Editing a minibinder against signal peptidase I

The target was signal peptidase I from Pseudomonadota.

Target sequence: MNWQWLVMLGAGGIAAFLFRRYVGFVIRVHAHSMWPTLRSGQLLFTRSILHGHRIRHGDIAVVQSAELGQRVVKRILGLPGDRLVLDSGGLVRNGEQLTEPYVVHAGDTSGSWLVPEGHCFLLGDNRAASSDSRSWKQSFTPLEAILGRVRARRL

Starting binder: SKMYAILFFLFFLFDFAFQFIIDQGESEELLFKVYEDMQKLAKKLAKENGISEEEYKEMLEPLKFQYKLQLKEYREAMKEKEKKKKKNQ

Here is the predicted structure of the unmutated complex.
Amino acid sequence: MNWQWLVMLGAGGIAAFLFRRYVGFVIRVHAHSMWPTLRSGQLLFTRSILHGHRIRHGDIAVVQSAELGQRVVKRILGLPGDRLVLDSGGLVRNGEQLTEPYVVHAGDTSGSWLVPEGHCFLLGDNRAASSDSRSWKQSFTPLEAILGRVRARRL
Amino acid sequence: SKMYAILFFLFFLFDFAFQFIIDQGESEELLFKVYEDMQKLAKKLAKENGISEEEYKEMLEPLKFQYKLQLKEYREAMKEKEKKKKKNQ
């Protein structure tokens, strides 16, 4: 008799797990690295991403960072094969200057990168206050580390 | 039955809410507040679906059982996070 609700408990748990794995999940933003696009304390619905499927330039992603040992939220600005150059004039991708209105505090880092196969290049929108691909020991993040895509109103 | 359909829905929703709290490292107090809100939702759904008072009371033990399981998972997750912080020192 009581085993029937145990079956429902298991089924509910499995359904919730599959929903998080294939549909989406909620996060709370704890850092300032995506200011002003995202604000600390903000709740966000994240669309689940499997193995980097359907990732596009400019997507805001929730990523399991091996570098930081935690989940982080960053913008994807480099995909496999991209050549990136960053200087005081902004970001150039594959020879094309990007228009980045979401960057208010540009910071002072510079560099160039060639994104390898199966990887991406991540930047925070708050360039002055973001720990991201520019400074990480492993500059490039595997596409498999992307957990989901965040939808922001101003993207 | 309607009772078991309601239980499935509550278990799904409750698991989703608890996993958010565990993954984000929110407070244990929030976990309990979610449990209280789910008890209120269970009562509301039971009334709206014509569940007898006797059947409604039978739903309370399964919901409590789920809460106890999720609370145990929460506490294990918080202990593991503390261990990792100490090893990184």

All structures and binding outcomes here were predicted from computer models, not measured.

1. With F8->M/F16->D in the binder, the complex was predicted to be far weaker than with the starting sequence, and no reliable pose emerged. Binder F8 had lain against target M8, A11, G12 and A15, a helix face whose small residues leave room for a ring. Binder F16 had touched target F19 and R20. Losing both rings and putting a charge beside target F19 probably undermined the hydrophobic interface, though the edits could not be judged separately.

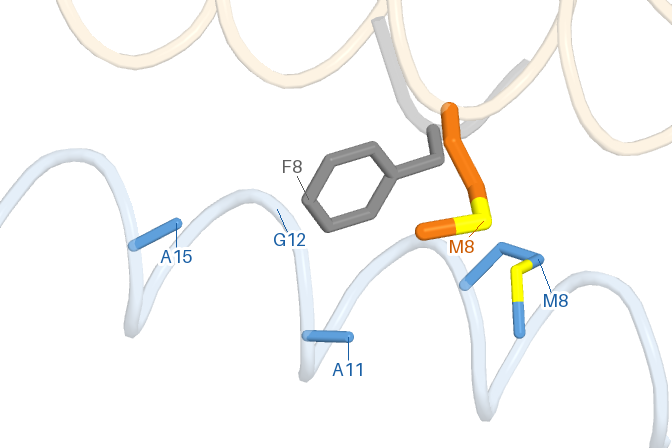
Binder F8->M laid onto the earlier pose near target M8, A11, G12 and A15, with the old side chain gray, the new one orange and target residues blue. Here and below, any dashes link polar atoms that lie close in one sampled model; the description keeps to bonds found in a majority of the models.

2. Q24->N/K84->A was flagged as probably tighter than the parent sequence. Binder Q24 had rested on target I27 and hydrogen-bonded to H30 and the backbone of R28. The shorter N24 kept only the backbone bond, and binder position 84 had no steady contact before or after. The contacts did not explain the gain. This design became the parent sequence.

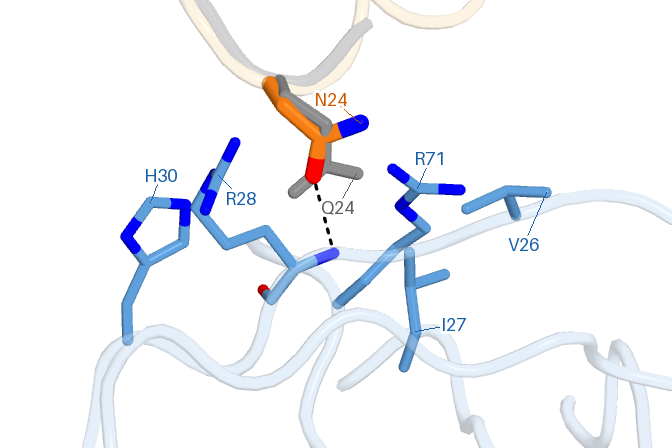
Binder Q24->N near target I27, R28 and H30.

3. For P62->L/F65->N/Q66->K, predicted affinity declined steeply from the parent sequence, and the binder could not be placed with confidence. These positions in the binder's third helix had covered a greasy target patch: P62 met W5, F65 met W5, L6 and L9, and Q66 met L9. Trading the ring for a small amide was a plausible cause, although the added bulk at 62 or the charge at 66 may have contributed.

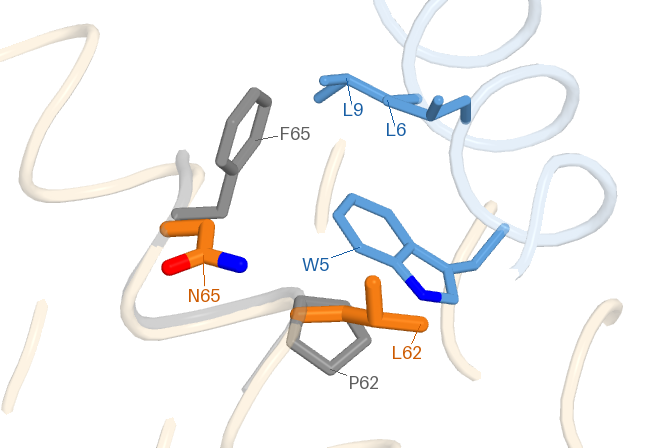
Binder F65->N and P62->L laid onto the earlier pose near target W5, L6 and L9.

4. Q19->M/E26->R had lower predicted affinity than the parent sequence. Binder M19 reached target A16 and F17 in addition to R20, which Q19 had already touched. However, binder E26 had formed a salt bridge with target R28, and its replacement put two positive charges close together. Binder D15, F16 and F20 also lost some packing. Repulsion probably outweighed anything the methionine offered.

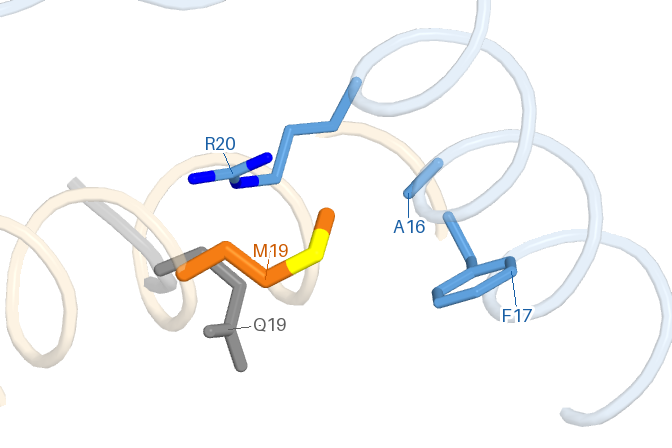
Binder Q19->M near target A16, F17 and R20.

5. After G25->N/P62->A/E76->K, the binder was expected to gain affinity over the parent sequence. Binder positions 25 and 76 made no steady target contact, and A62 sat against target W5 as the proline had. Binder L7 and E58 now met W5 too, while F16 exchanged target R20 for V26 and D15 left A16. Alanine suits a helix better than proline and may have helped the binder settle around W5, but no edit was isolated. All three were carried forward.

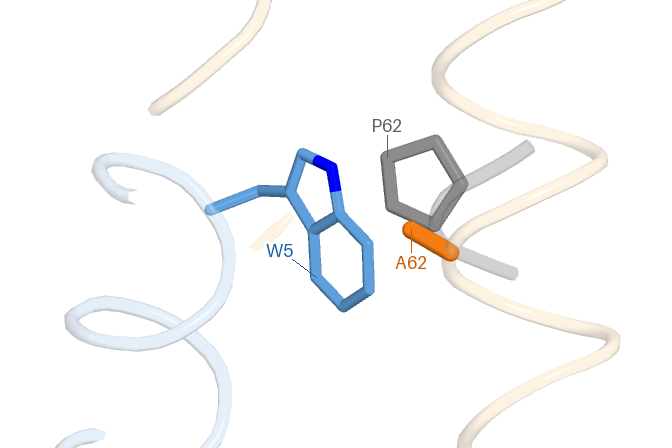
Binder P62->A beside target W5.

6. F8->L/F12->Y/N24->Y looked like a much worse binder than the parent sequence in the prediction, which gave no dependable pose. Binder F8 had covered target A11, G12 and A15, and binder F12 had covered A15, A16 and F19. Binder N24 had lain along target I27 and R28, bonding to the R28 backbone. The edits removed a ring, brought a hydroxyl to a nonpolar surface and added bulk beside the target strand; any of these could have hurt.

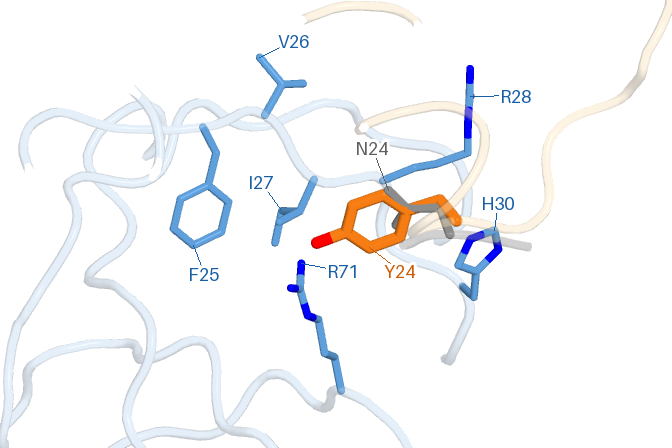
Binder N24->Y near target I27, R28 and H30.

7. The Q19->H/D23->K/F65->W complex was modelled as much looser than that of the parent sequence, with no trustworthy arrangement. Binder Q19 had touched target R20 and binder D23 had formed a salt bridge with it, so lysine at 23 likely turned attraction into repulsion. Tryptophan may also have been too large for the place binder F65 occupied against target W5, L6 and L9.

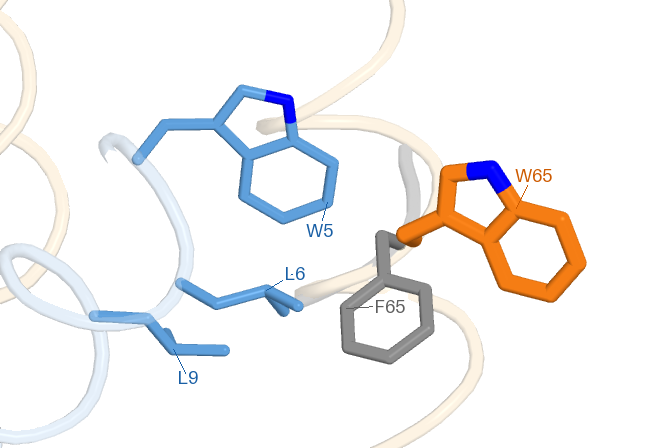
Binder F65->W laid onto the earlier pose near target W5, L6 and L9.

8. F11->R/D23->E came out as probably far looser than the parent sequence, and the model found no convincing pose. Binder F11 had nestled against target M8 and L9, nonpolar neighbours that offer an arginine no compensating charge. That seemed the likelier problem, since glutamate at 23 kept the charge that had paired with target R20, although its extra length might also have mattered.

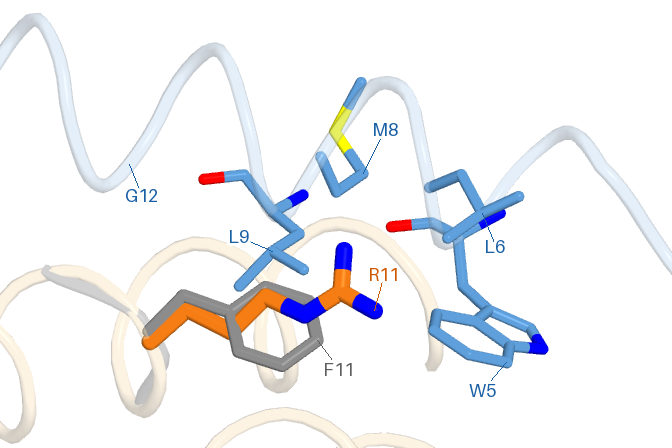
Binder F11->R laid onto the earlier pose near target M8 and L9.

9. Y4->K/E26->Q brought a decline in computed affinity from the parent sequence. Binder Y4 had hydrogen-bonded to target N2 and Q4 while packing against Q4, W5 and M8; lysine kept only a bond to Q4. Neutral binder Q26 lost the salt bridge and merely grazed target R28 and H30. Binder D15 and F16 regained target A16 and R20, respectively, while F16 left V26. Both edits thus gave up plausible anchors.

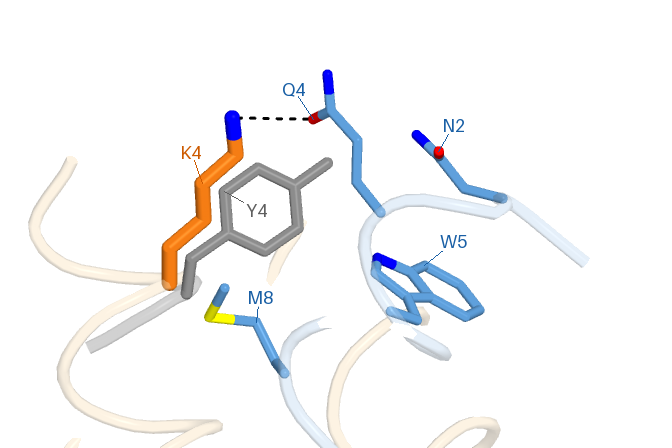
Binder Y4->K near target N2, Q4, W5 and M8.

10. For Y4->F/F8->Q/N24->T, predicted affinity was far lower than for the parent sequence, and the pose was unresolved. Phenylalanine lacked the hydroxyl available to binder Y4 for bonding to target N2 and Q4. Glutamine put a polar group where binder F8 had covered target A11, G12 and A15. Branched threonine may have fitted poorly where binder N24 had bonded to the target R28 backbone. The blame could not be divided.

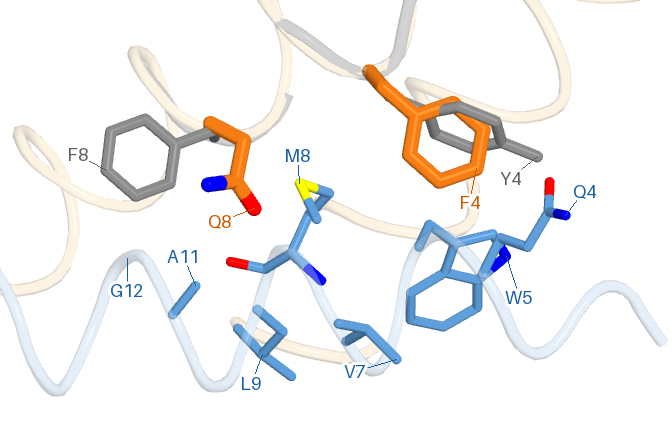
Binder F8->Q and Y4->F laid onto the earlier pose near target Q4, W5, M8, A11 and G12.

11. After E26->W/Q66->R, the binder was expected to lose much of its affinity relative to the parent sequence, and no credible complex formed. Tryptophan could not reproduce the salt bridge from binder E26 to target R28, while arginine placed a charge where binder Q66 had touched target L9. As in designs 4 and 9, losing the acid at 26 accompanied a poorer prediction, always alongside another edit.

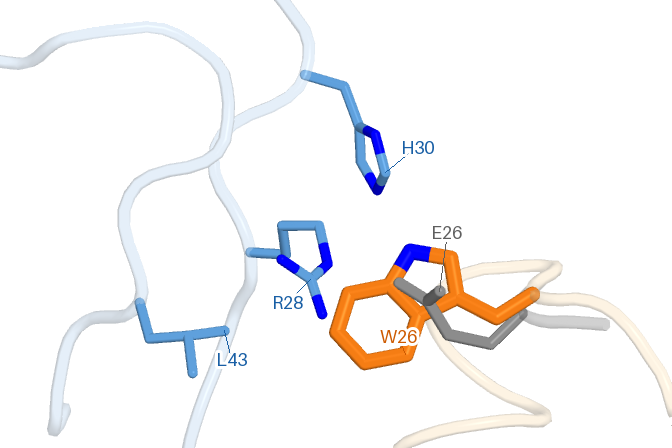
Binder E26->W laid onto the earlier pose near target R28, H30 and L43.

12. F12->L/N24->S looked like a better binder than the parent sequence in the model. Binder L12 kept target A15 and A16 and exchanged F19 for G12. Binder S24 left target I27 but retained the packing and backbone bond at R28, and its own backbone now bonded to H30. Binder F16 and Q19 gained target A16, with Q19 bonding to its backbone, while F8, D15 and F16 shed packing on target A15, G13 and V26, respectively. The smaller side chains may have let the helix seat more closely. Both edits entered the parent sequence.

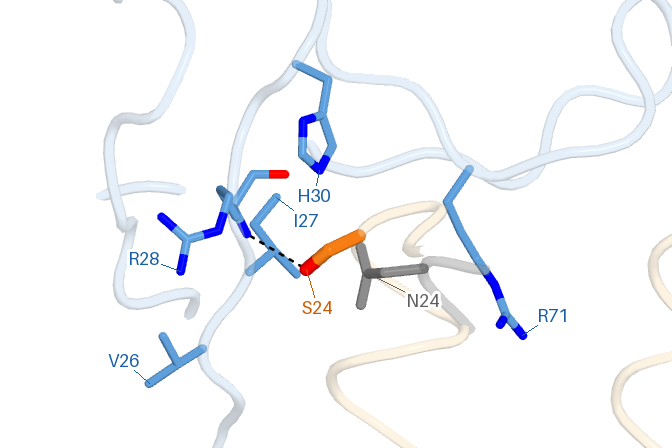
Binder N24->S near target I27, R28 and H30.

13. The F8->I/L12->S/L69->M complex was predicted to hold far less tightly than that of the parent sequence, without a reliable pose. Binder F8 and L12 had together covered target M8, A11, G12, A15 and A16. Isoleucine lacked the flat ring, and serine was probably too small and polar to replace leucine. Binder L69 had only brushed target L9, making it a less likely culprit.

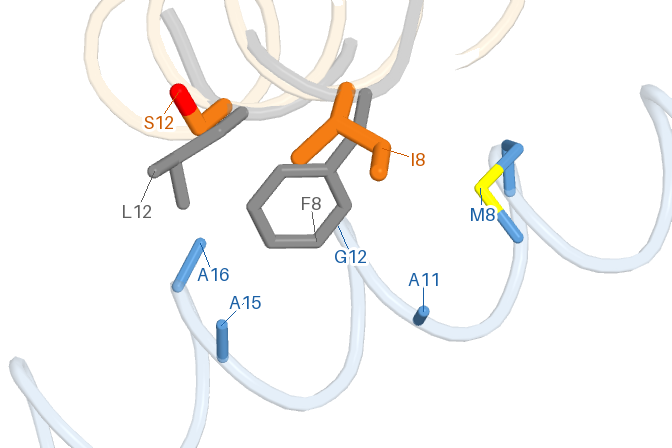
Binder F8->I and L12->S laid onto the earlier pose near target M8, A11, G12, A15 and A16.

14. Y4->F/D15->V/A62->M was flagged as probably much looser than the parent sequence. Binder F4 still packed against target Q4, W5 and M8 but lost the hydrogen bonds to N2 and Q4. Binder V15 touched target G13 and A16 in place of the aspartate's bond to the G13 backbone. Binder M62 spread over target M1, W5 and L9, and binder M3 gained W5, but E58 lost target N2 and F65 lost W5. The new greasy contacts apparently could not make up for the missing hydrogen bonds and displaced neighbours.

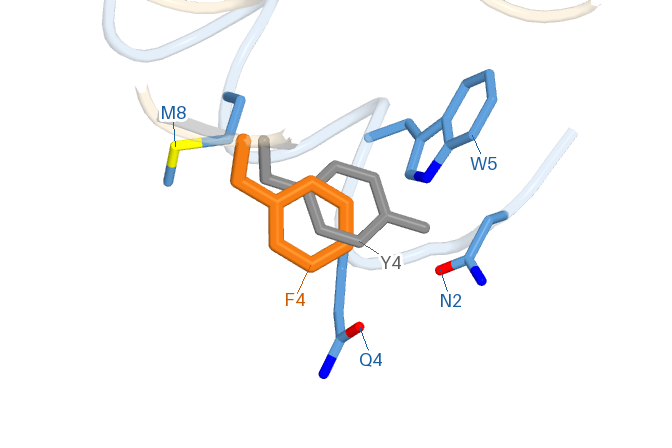
Binder Y4->F near target N2, Q4, W5 and M8.

15. F8->Y/E58->R showed a large decline in predicted affinity from the parent sequence, with no settled binding mode. Tyrosine kept the ring at binder position 8 but added a hydroxyl near target M8, A11 and G12, where it may have lacked room or a partner. Binder E58 had bonded to target N2 and lain against N2 and W5, so reversing its charge was another possible cause.

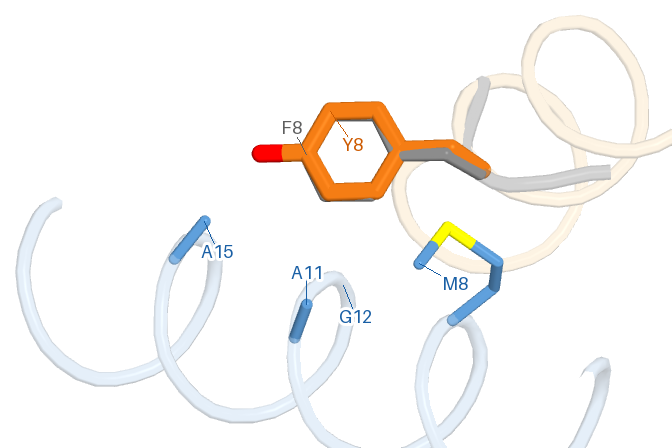
Binder F8->Y laid onto the earlier pose near target M8, A11, G12 and A15.

16. With L12->F/F16->Y, computed affinity was lower than for the parent sequence. The restored binder F12 again reached target F19 instead of G12. Binder Y16 kept target F19, exchanged A16 for R20 and bonded to the G24 backbone. Binder F8, D15 and D23 gained packing, but D15 and Q19 lost their bonds to the target backbone at G13 and A16. The larger side chains may have held the helices apart, consistent with design 12.

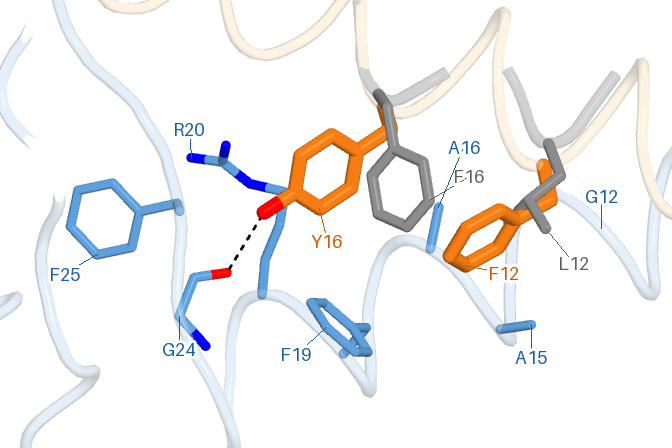
Binder F16->Y and L12->F near target G12, A15, A16, F19, R20 and G24.

17. After F8->Y/F20->L, the binder was expected to fall far below the parent sequence in affinity, and its position was uncertain. Binder F20 had spanned target V26, I27, R28 and L43, a strand surface that leucine might not fill. However, tyrosine again replaced binder F8 against target M8, A11 and G12, as in design 15, so the cost of the leucine remained unknown.

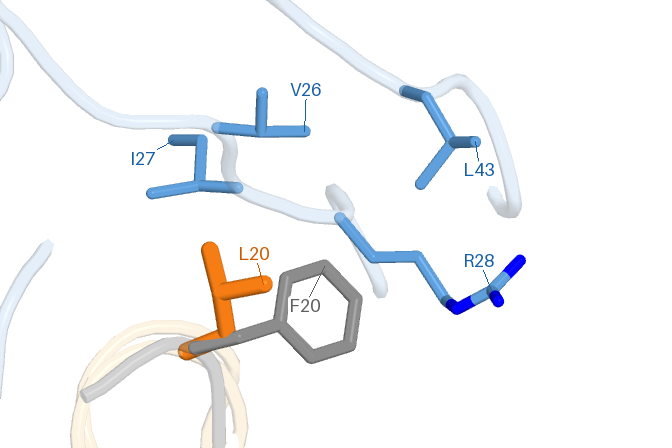
Binder F20->L laid onto the earlier pose near target V26, I27, R28 and L43.

Design 12 was the best overall, with a confidently modelled interface and far better predicted binding than the start. Relative to the starting binder, it carried F12->L/Q24->S/G25->N/P62->A/E76->K/K84->A.

Final binder: SKMYAILFFLFLLFDFAFQFIIDSNESEELLFKVYEDMQKLAKKLAKENGISEEEYKEMLEALKFQYKLQLKEYRKAMKEKEKAKKKNQ

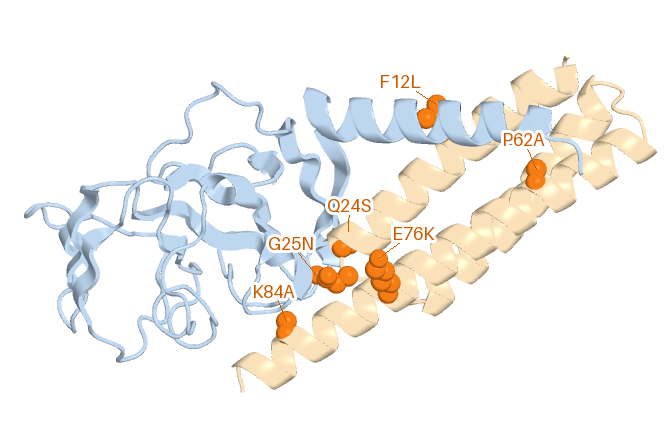
The whole final complex, with the target pale blue, the binder pale orange and side chains that differ from the start as orange spheres.

Since edits always came in groups, preferences at single positions remained inferences. The predictions favored a hydrophobic binder face along the target helix from M8 to F19, made of F8, F11, L12 and F16, with F20 continuing onto the strands. Every design that replaced binder F8 fared far worse. Around target W5, they favored binder Y4 with its hydroxyl, a small A62 and an aromatic F65, with E58 bonding to target N2 and a neutral Q66 beside target L9.

For the polar contacts, they favored acidic binder D23 and E26 opposite target R20, R71 and R28, a small S24 against the target strand, and D15 and Q19 bonding to the target helix backbone. They argued against positive charges facing those arginines, charged or polar replacements on the hydrophobic face, extra bulk at binder positions 12 and 62, and trading hydrogen bonds for more greasy contact.